# Nanobody variants against a YCII-related domain-containing protein

The target is a YCII-related domain-containing protein from Rhodobacterales, and the sequence used may represent one domain of it. The site combines helical surfaces with neighbouring loops, and the binder is a 125-residue nanobody. All structures and effects on binding described here come from computational prediction, not from laboratory measurement.

Target sequence: MPVANVVMFEFETSADLENWAEWYKRDGPFPNNEISLFVKTGETSAFGIASYPTEEDRVSGGKLRDALVKGDVPFKIKEIIPFGGPVLVEFIDGVLFPKRVK

Starting nanobody: EVQLVESGGGLVQPGGSLRLSCAASGFDFLFRRMSWVRQAPGKGLEWVATINWRGNEKYYVDSVKGRFTISRDNAKKSLYLQMNSLRAEDTAVYYCARLSILGKNPEGTEDVDHRGQGTLVTVSS

Residues are numbered sequentially along each chain, without an antibody numbering scheme. Initially, binder Phe31 in CDR1 rests against target Trp23, Leu64, Ala67 and Leu68. In CDR2, Trp53 and Arg54 meet the target stretch from Asp27 to Pro31, while CDR3 residues 101 to 104 lie around target Trp23, Arg26 and Pro74. Each round modifies the reference, meaning the best design so far, and is compared with it.

## CDR1, CDR2 and the CDR3 contacts around target Arg26

Round 1 combines F31Y and K104W, and predicted affinity decreases. In the reference, binder Phe31 occupies a hydrophobic patch, and Lys104 lies near the like charge of target Arg26. A hydroxyl may suit that patch poorly, but the variant cannot be placed reliably, so the cause is uncertain.

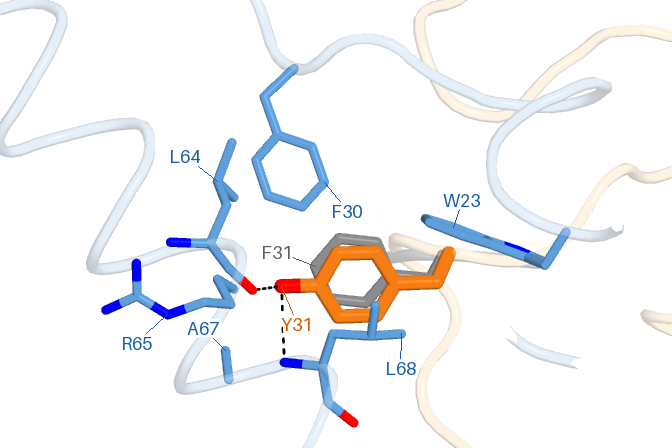
F31Y near target Trp23, Leu64, Ala67 and Leu68, with the old side chain gray, the new one orange and target residues blue. Here and below, any dashes link polar atoms that lie close in one sampled model; only those that persist from model to model count as bonds in the text.

In round 2, W53Y with K104E is predicted to weaken binding. Binder Trp53 hydrogen-bonds to the backbone of target Asp27 and contacts Phe30, Pro31 and Leu64. No dependable complex emerges, but the smaller ring may cost more than a negative charge near target Arg26 could recover.

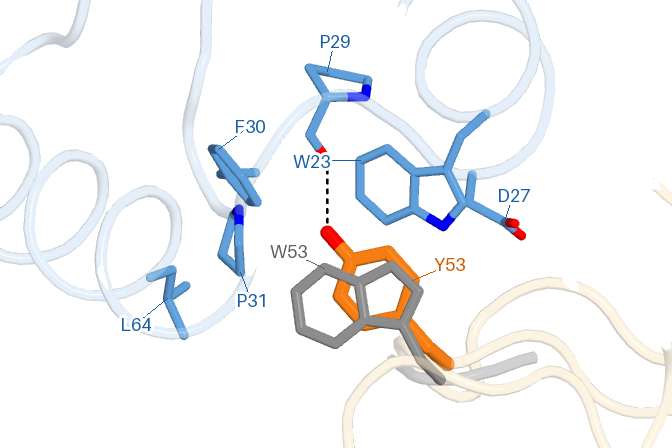
W53Y beside target Asp27, Phe30, Pro31 and Leu64.

Round 3 pairs D28G with L102T, and predicted binding is weaker. Binder Asp28 only grazes target Ala67, whereas Leu102 lies against target Asn19, Glu22, Trp23 and Pro74. Threonine offers less nonpolar surface and glycine may loosen CDR1, although the variant's uncertain placement leaves both explanations open.

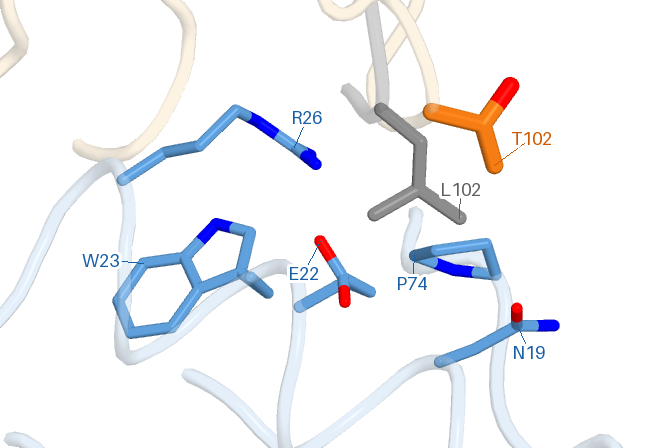
L102T among target Asn19, Glu22, Trp23 and Pro74.

With D28E and G103D in round 4, predicted affinity is essentially unchanged. Binder Asp103 keeps glycine's backbone hydrogen bond to target Arg26 and adds a salt bridge, while Glu28 finds no stable partner. Binder Arg54, Ile101 and Lys104 lose contacts with target Gly28, Val73 and Arg26, respectively, perhaps offsetting the new charge pair. The starting design remains the reference.

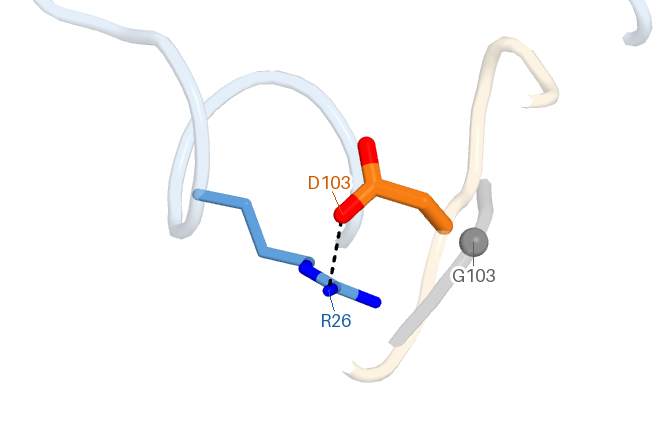
G103D next to target Arg26.

Round 5 introduces G103W alone, and predicted affinity increases greatly. The backbone hydrogen bond to target Arg26 persists, while the new indole lies against Arg26 and Asp27, and the residue hydrogen-bonds to Asp27. Binder Arg33 also gains a hydrogen bond to the Arg26 backbone, though Ile101 loses target Val73. Tryptophan probably helps by covering surface that glycine leaves bare. This variant becomes the reference.

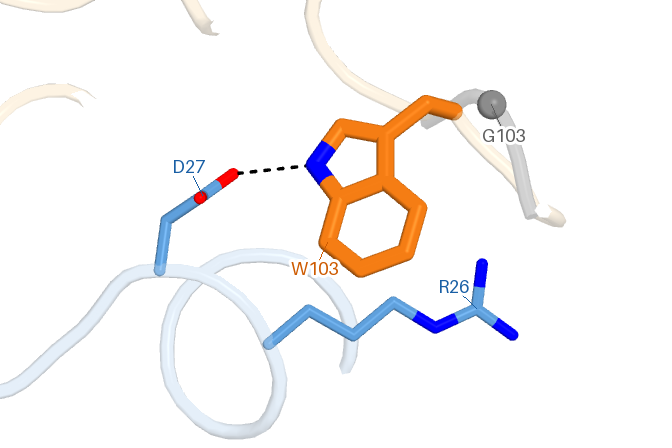
G103W alongside target Arg26 and Asp27.

## The helical faces and the surroundings of target Asp27

In round 6, L30I and F31V together are predicted to be very harmful. Binder Leu30 only skims target Leu64, but Phe31 spans Leu64, Ala67 and Leu68. Valine is plausibly too short to replace the ring, although there is no trustworthy arrangement to confirm this.

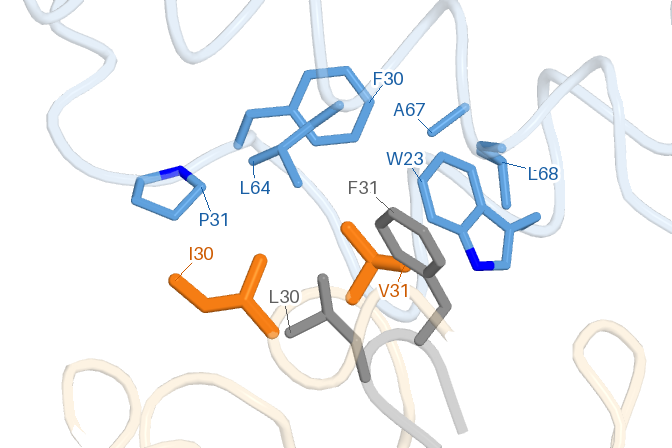
F31V and L30I near target Trp23, Leu64, Ala67 and Leu68.

Round 7 tests N52K with K104V, and predicted binding is much weaker. Binder Asn52 in CDR2 has marginal contact with target Asp27, and Lys104 rests on target Arg26. The variant's position is unresolved, and these modest contacts do not explain so large a loss.

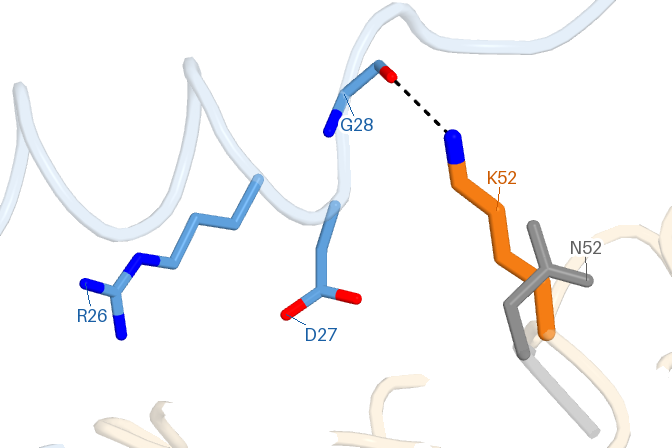
N52K beside target Arg26, Asp27 and Gly28.

F31L and L102V, in round 8, are predicted to weaken binding sharply. Both preserve hydrophobic character but shrink the side chain, at the target's Leu64 patch and beside its Trp23 and Pro74, respectively. No reliable binding mode results, suggesting that size and shape matter at one or both positions.

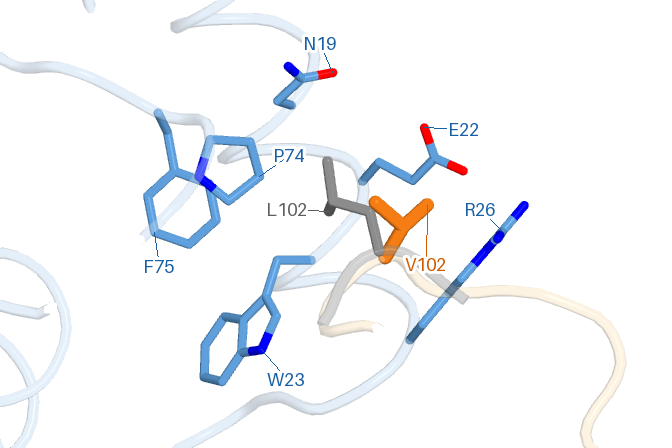
L102V overlaid on the earlier design's pose, near target Asn19, Trp23 and Pro74.

Round 9 makes the single substitution L102W, and predicted affinity decreases. Tryptophan retains leucine's contacts with target Asn19 and Pro74 but loses Trp23, and binder Trp103 loses its packing and hydrogen bond with target Asp27. Gains elsewhere, including a salt bridge from binder Arg32 to target Asp72, do not compensate. The bulky ring may disturb how CDR3 sits.

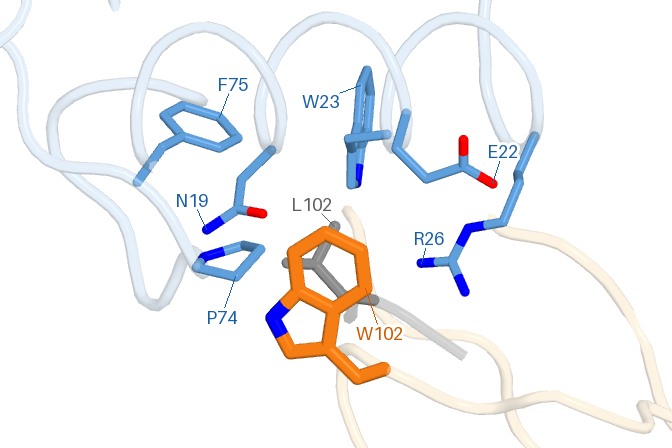
L102W among target Asn19, Trp23, Arg26 and Pro74.

For F31L with L102P in round 10, predicted binding is far weaker. Binder position 31 again loses the ring that covers the target's Leu64 patch, while proline constrains the backbone next to binder Trp103. Either could be disruptive, and the model finds no convincing placement.

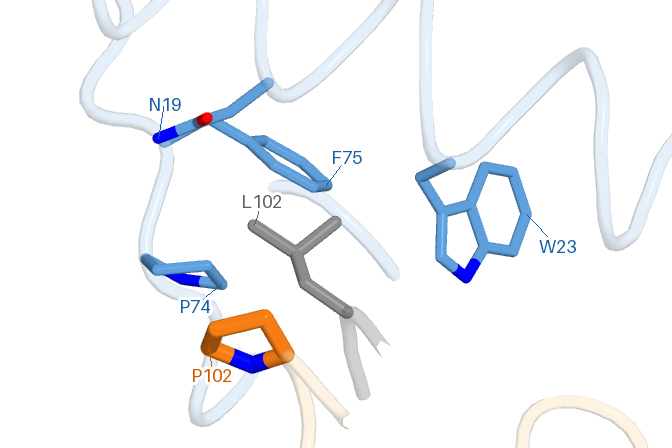
L102P near target Asn19, Trp23, Pro74 and Phe75.

Round 11 combines W53R and K104E, and predicted affinity decreases steeply. Arginine replaces the broad indole on target Asp27, Phe30 and Pro31 with a flexible, charged chain that probably packs less well. The complex is poorly defined, however, and the charge reversal near target Arg26 may contribute.

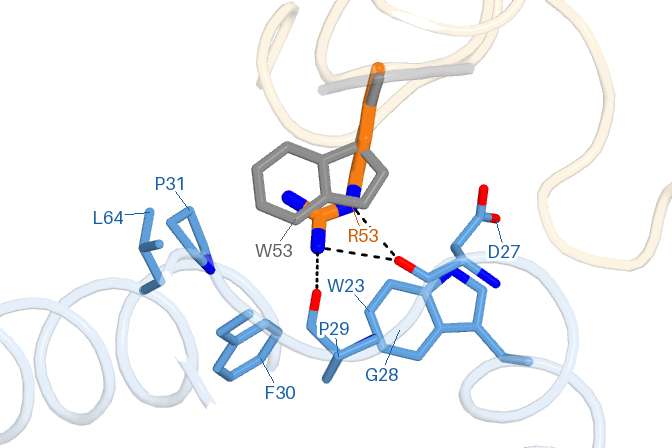
W53R beside target Asp27, Phe30 and Pro31.

In round 12, R33H plus L102Y is predicted to be strongly harmful. Binder Arg33 forms a salt bridge with target Asp27 and a hydrogen bond to the Arg26 backbone. The shorter, mostly neutral histidine is unlikely to do both, and tyrosine may fit poorly where leucine meets target Trp23. Without a credible pose, neither explanation can be checked.

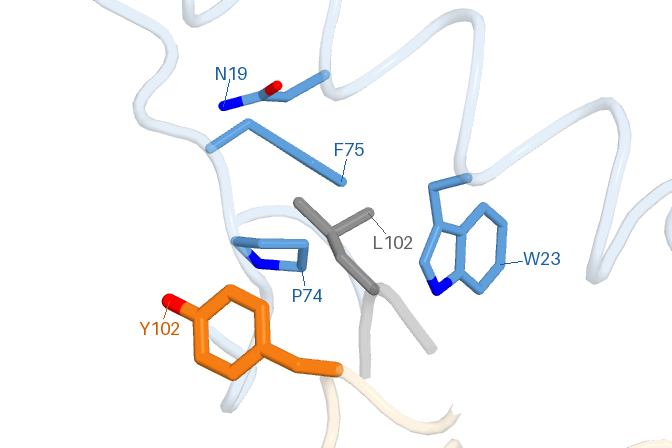
L102Y near target Asn19, Trp23 and Pro74.

## The target loops around Pro31 and Pro74

Round 13 introduces R54W and I101M, which are predicted to strengthen binding. Binder position 54 exchanges hydrogen bonds to the target Gly28 and Pro29 backbone for packing against Pro31. Met101 keeps target Trp23 and Pro74 and also reaches Phe75, while binder Trp53 regains target Leu64. Broader nonpolar contact may explain the gain, though neither substitution is isolated. Both join Trp103 in the reference.

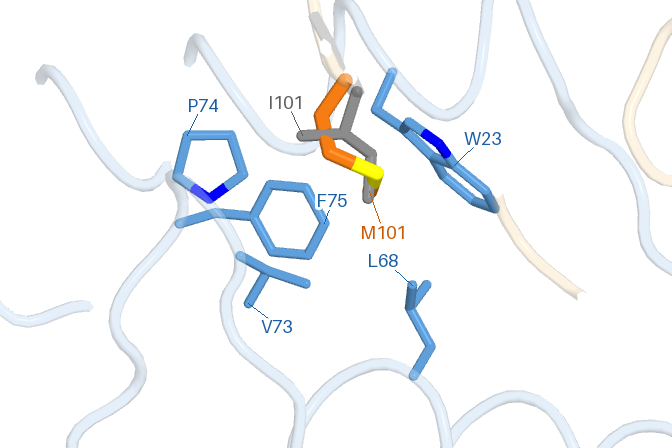
I101M among target Trp23, Pro74 and Phe75.

With L30M and W53H in round 14, predicted affinity decreases. Binder Met30, like leucine, only brushes target Leu64. His53 preserves the interactions with target Asp27 but gives up Phe30, Pro31 and Leu64. Although binder Trp54 and Met101 pick up contacts, the result suggests that the full indole surface matters at position 53.

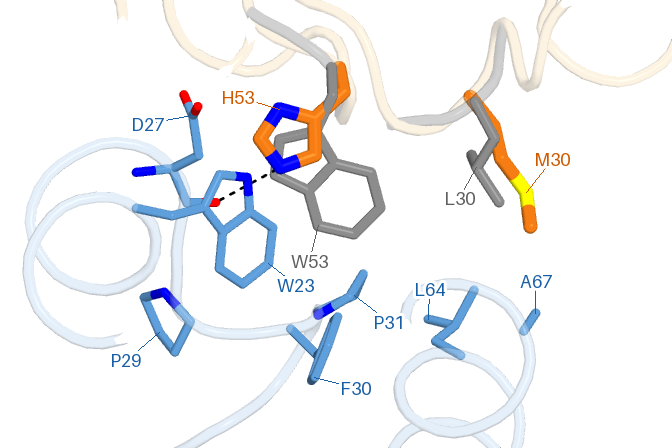
W53H and L30M near target Asp27, Phe30, Pro31 and Leu64.

Round 15 pairs W54K with M101F, and predicted binding is stronger. Binder Lys54 keeps target Pro31 and restores the hydrogen bonds to the Gly28 and Pro29 backbone, whose carbonyls suit an amino group. Phe101 retains target Trp23 and Pro74 and trades Phe75 for Leu68 and Val73, apparently filling the space between helices and loop. Either may drive the gain, and both enter the reference.

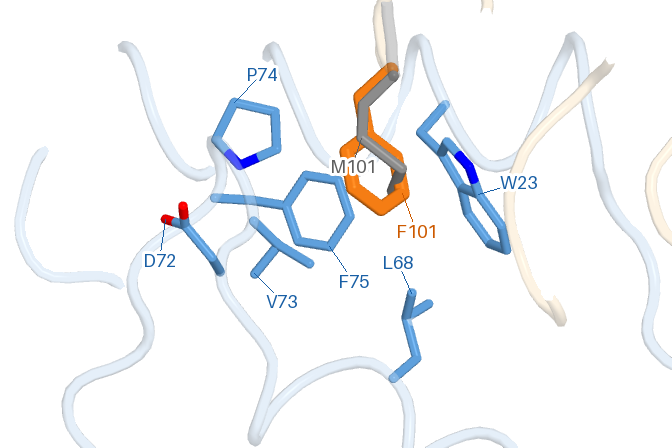
M101F among target Trp23, Leu68, Val73 and Pro74.

L102I, in round 16, is predicted to be harmless but of no clear benefit. Isoleucine meets target Asn19, Trp23 and Pro74 just as leucine does, consistent with their similar size and hydrophobicity. The reference keeps Leu102.

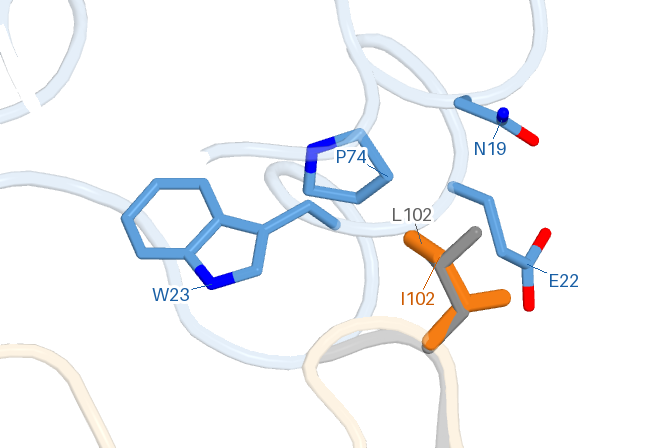
L102I beside target Asn19, Trp23 and Pro74.

Round 17 combines D28T and K104G, and predicted affinity decreases markedly. Binder position 28 exchanges a glancing contact with target Ala67 for a hydrogen bond to Asp72, and binder Phe31 gains target Trp23. Position 104 scarcely meets target Arg26 before or after. The contacts do not account for the loss, though glycine might make CDR3 too flexible.

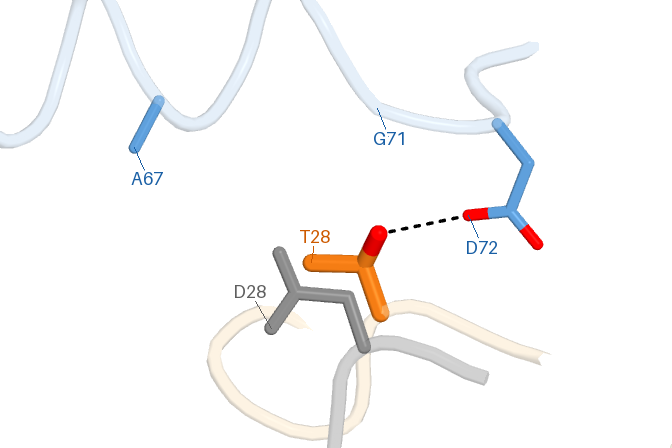
D28T near target Ala67, Gly71 and Asp72.

In round 18, F31Y with F101R is predicted to weaken binding severely. Both binder phenylalanines contact target Leu68 within a largely nonpolar surface. Burying a hydroxyl and a charge there is probably costly, although the variant's orientation is too uncertain to show this.

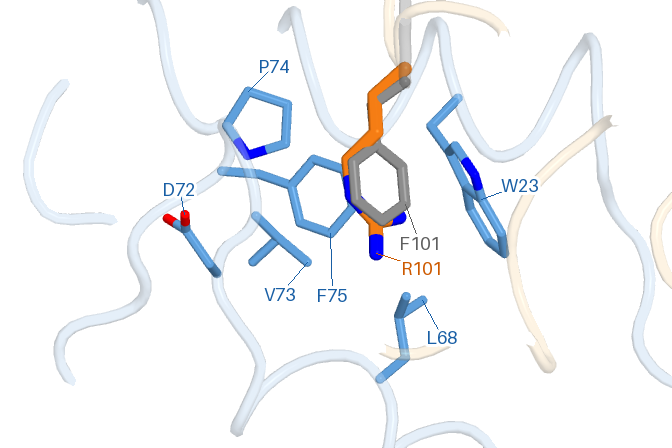
F101R overlaid on the earlier design's pose, near target Trp23, Leu68, Val73 and Pro74.

Round 19 tests L102D, and predicted binding is weaker. Aspartate abandons leucine's contacts with target Asn19, Trp23 and Pro74 and only just reaches Arg26, while binder Phe101 loses target Leu68. A short, charged side chain seems unable to replace the hydrophobic packing.

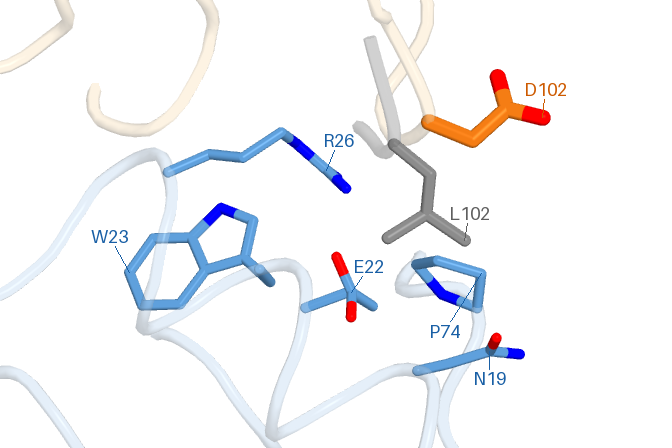
L102D among target Asn19, Trp23, Arg26 and Pro74.

## The interface as a whole

The best design is the round 15 variant, which differs from the start by R54K, I101F and G103W. Its predicted binding is much stronger than that of the starting nanobody, and its interface is modelled with moderate confidence.

Final nanobody: EVQLVESGGGLVQPGGSLRLSCAASGFDFLFRRMSWVRQAPGKGLEWVATINWKGNEKYYVDSVKGRFTISRDNAKKSLYLQMNSLRAEDTAVYYCARLSFLWKNPEGTEDVDHRGQGTLVTVSS

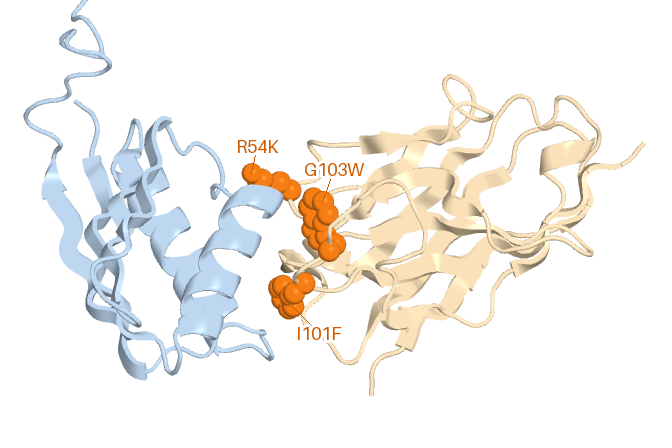
The final complex, with the target pale blue, the binder pale orange and side chains that differ from the start as orange spheres.

The predictions favor an aromatic binding surface supported by polar contacts. The clearest preference is for tryptophan at binder position 103, covering target Arg26 and Asp27, which binder Arg33 also engages. Position 102 suits leucine or isoleucine against target Trp23 and Pro74. Paired substitutions give less direct support for phenylalanine at binder positions 31 and 101 around target Leu68, tryptophan at 53 over target Phe30 and Pro31, and lysine at 54 to hydrogen-bond with that loop's backbone.

The predictions disfavor a very bulky or acidic residue at binder position 102. Variants that shrink Phe31 or Trp53, add polarity at 31 or 101, or replace Arg33 also fare poorly, always alongside another substitution. The same holds for every replacement of Lys104, so even a lightly contacting residue beside a like charge should not be assumed safe to change.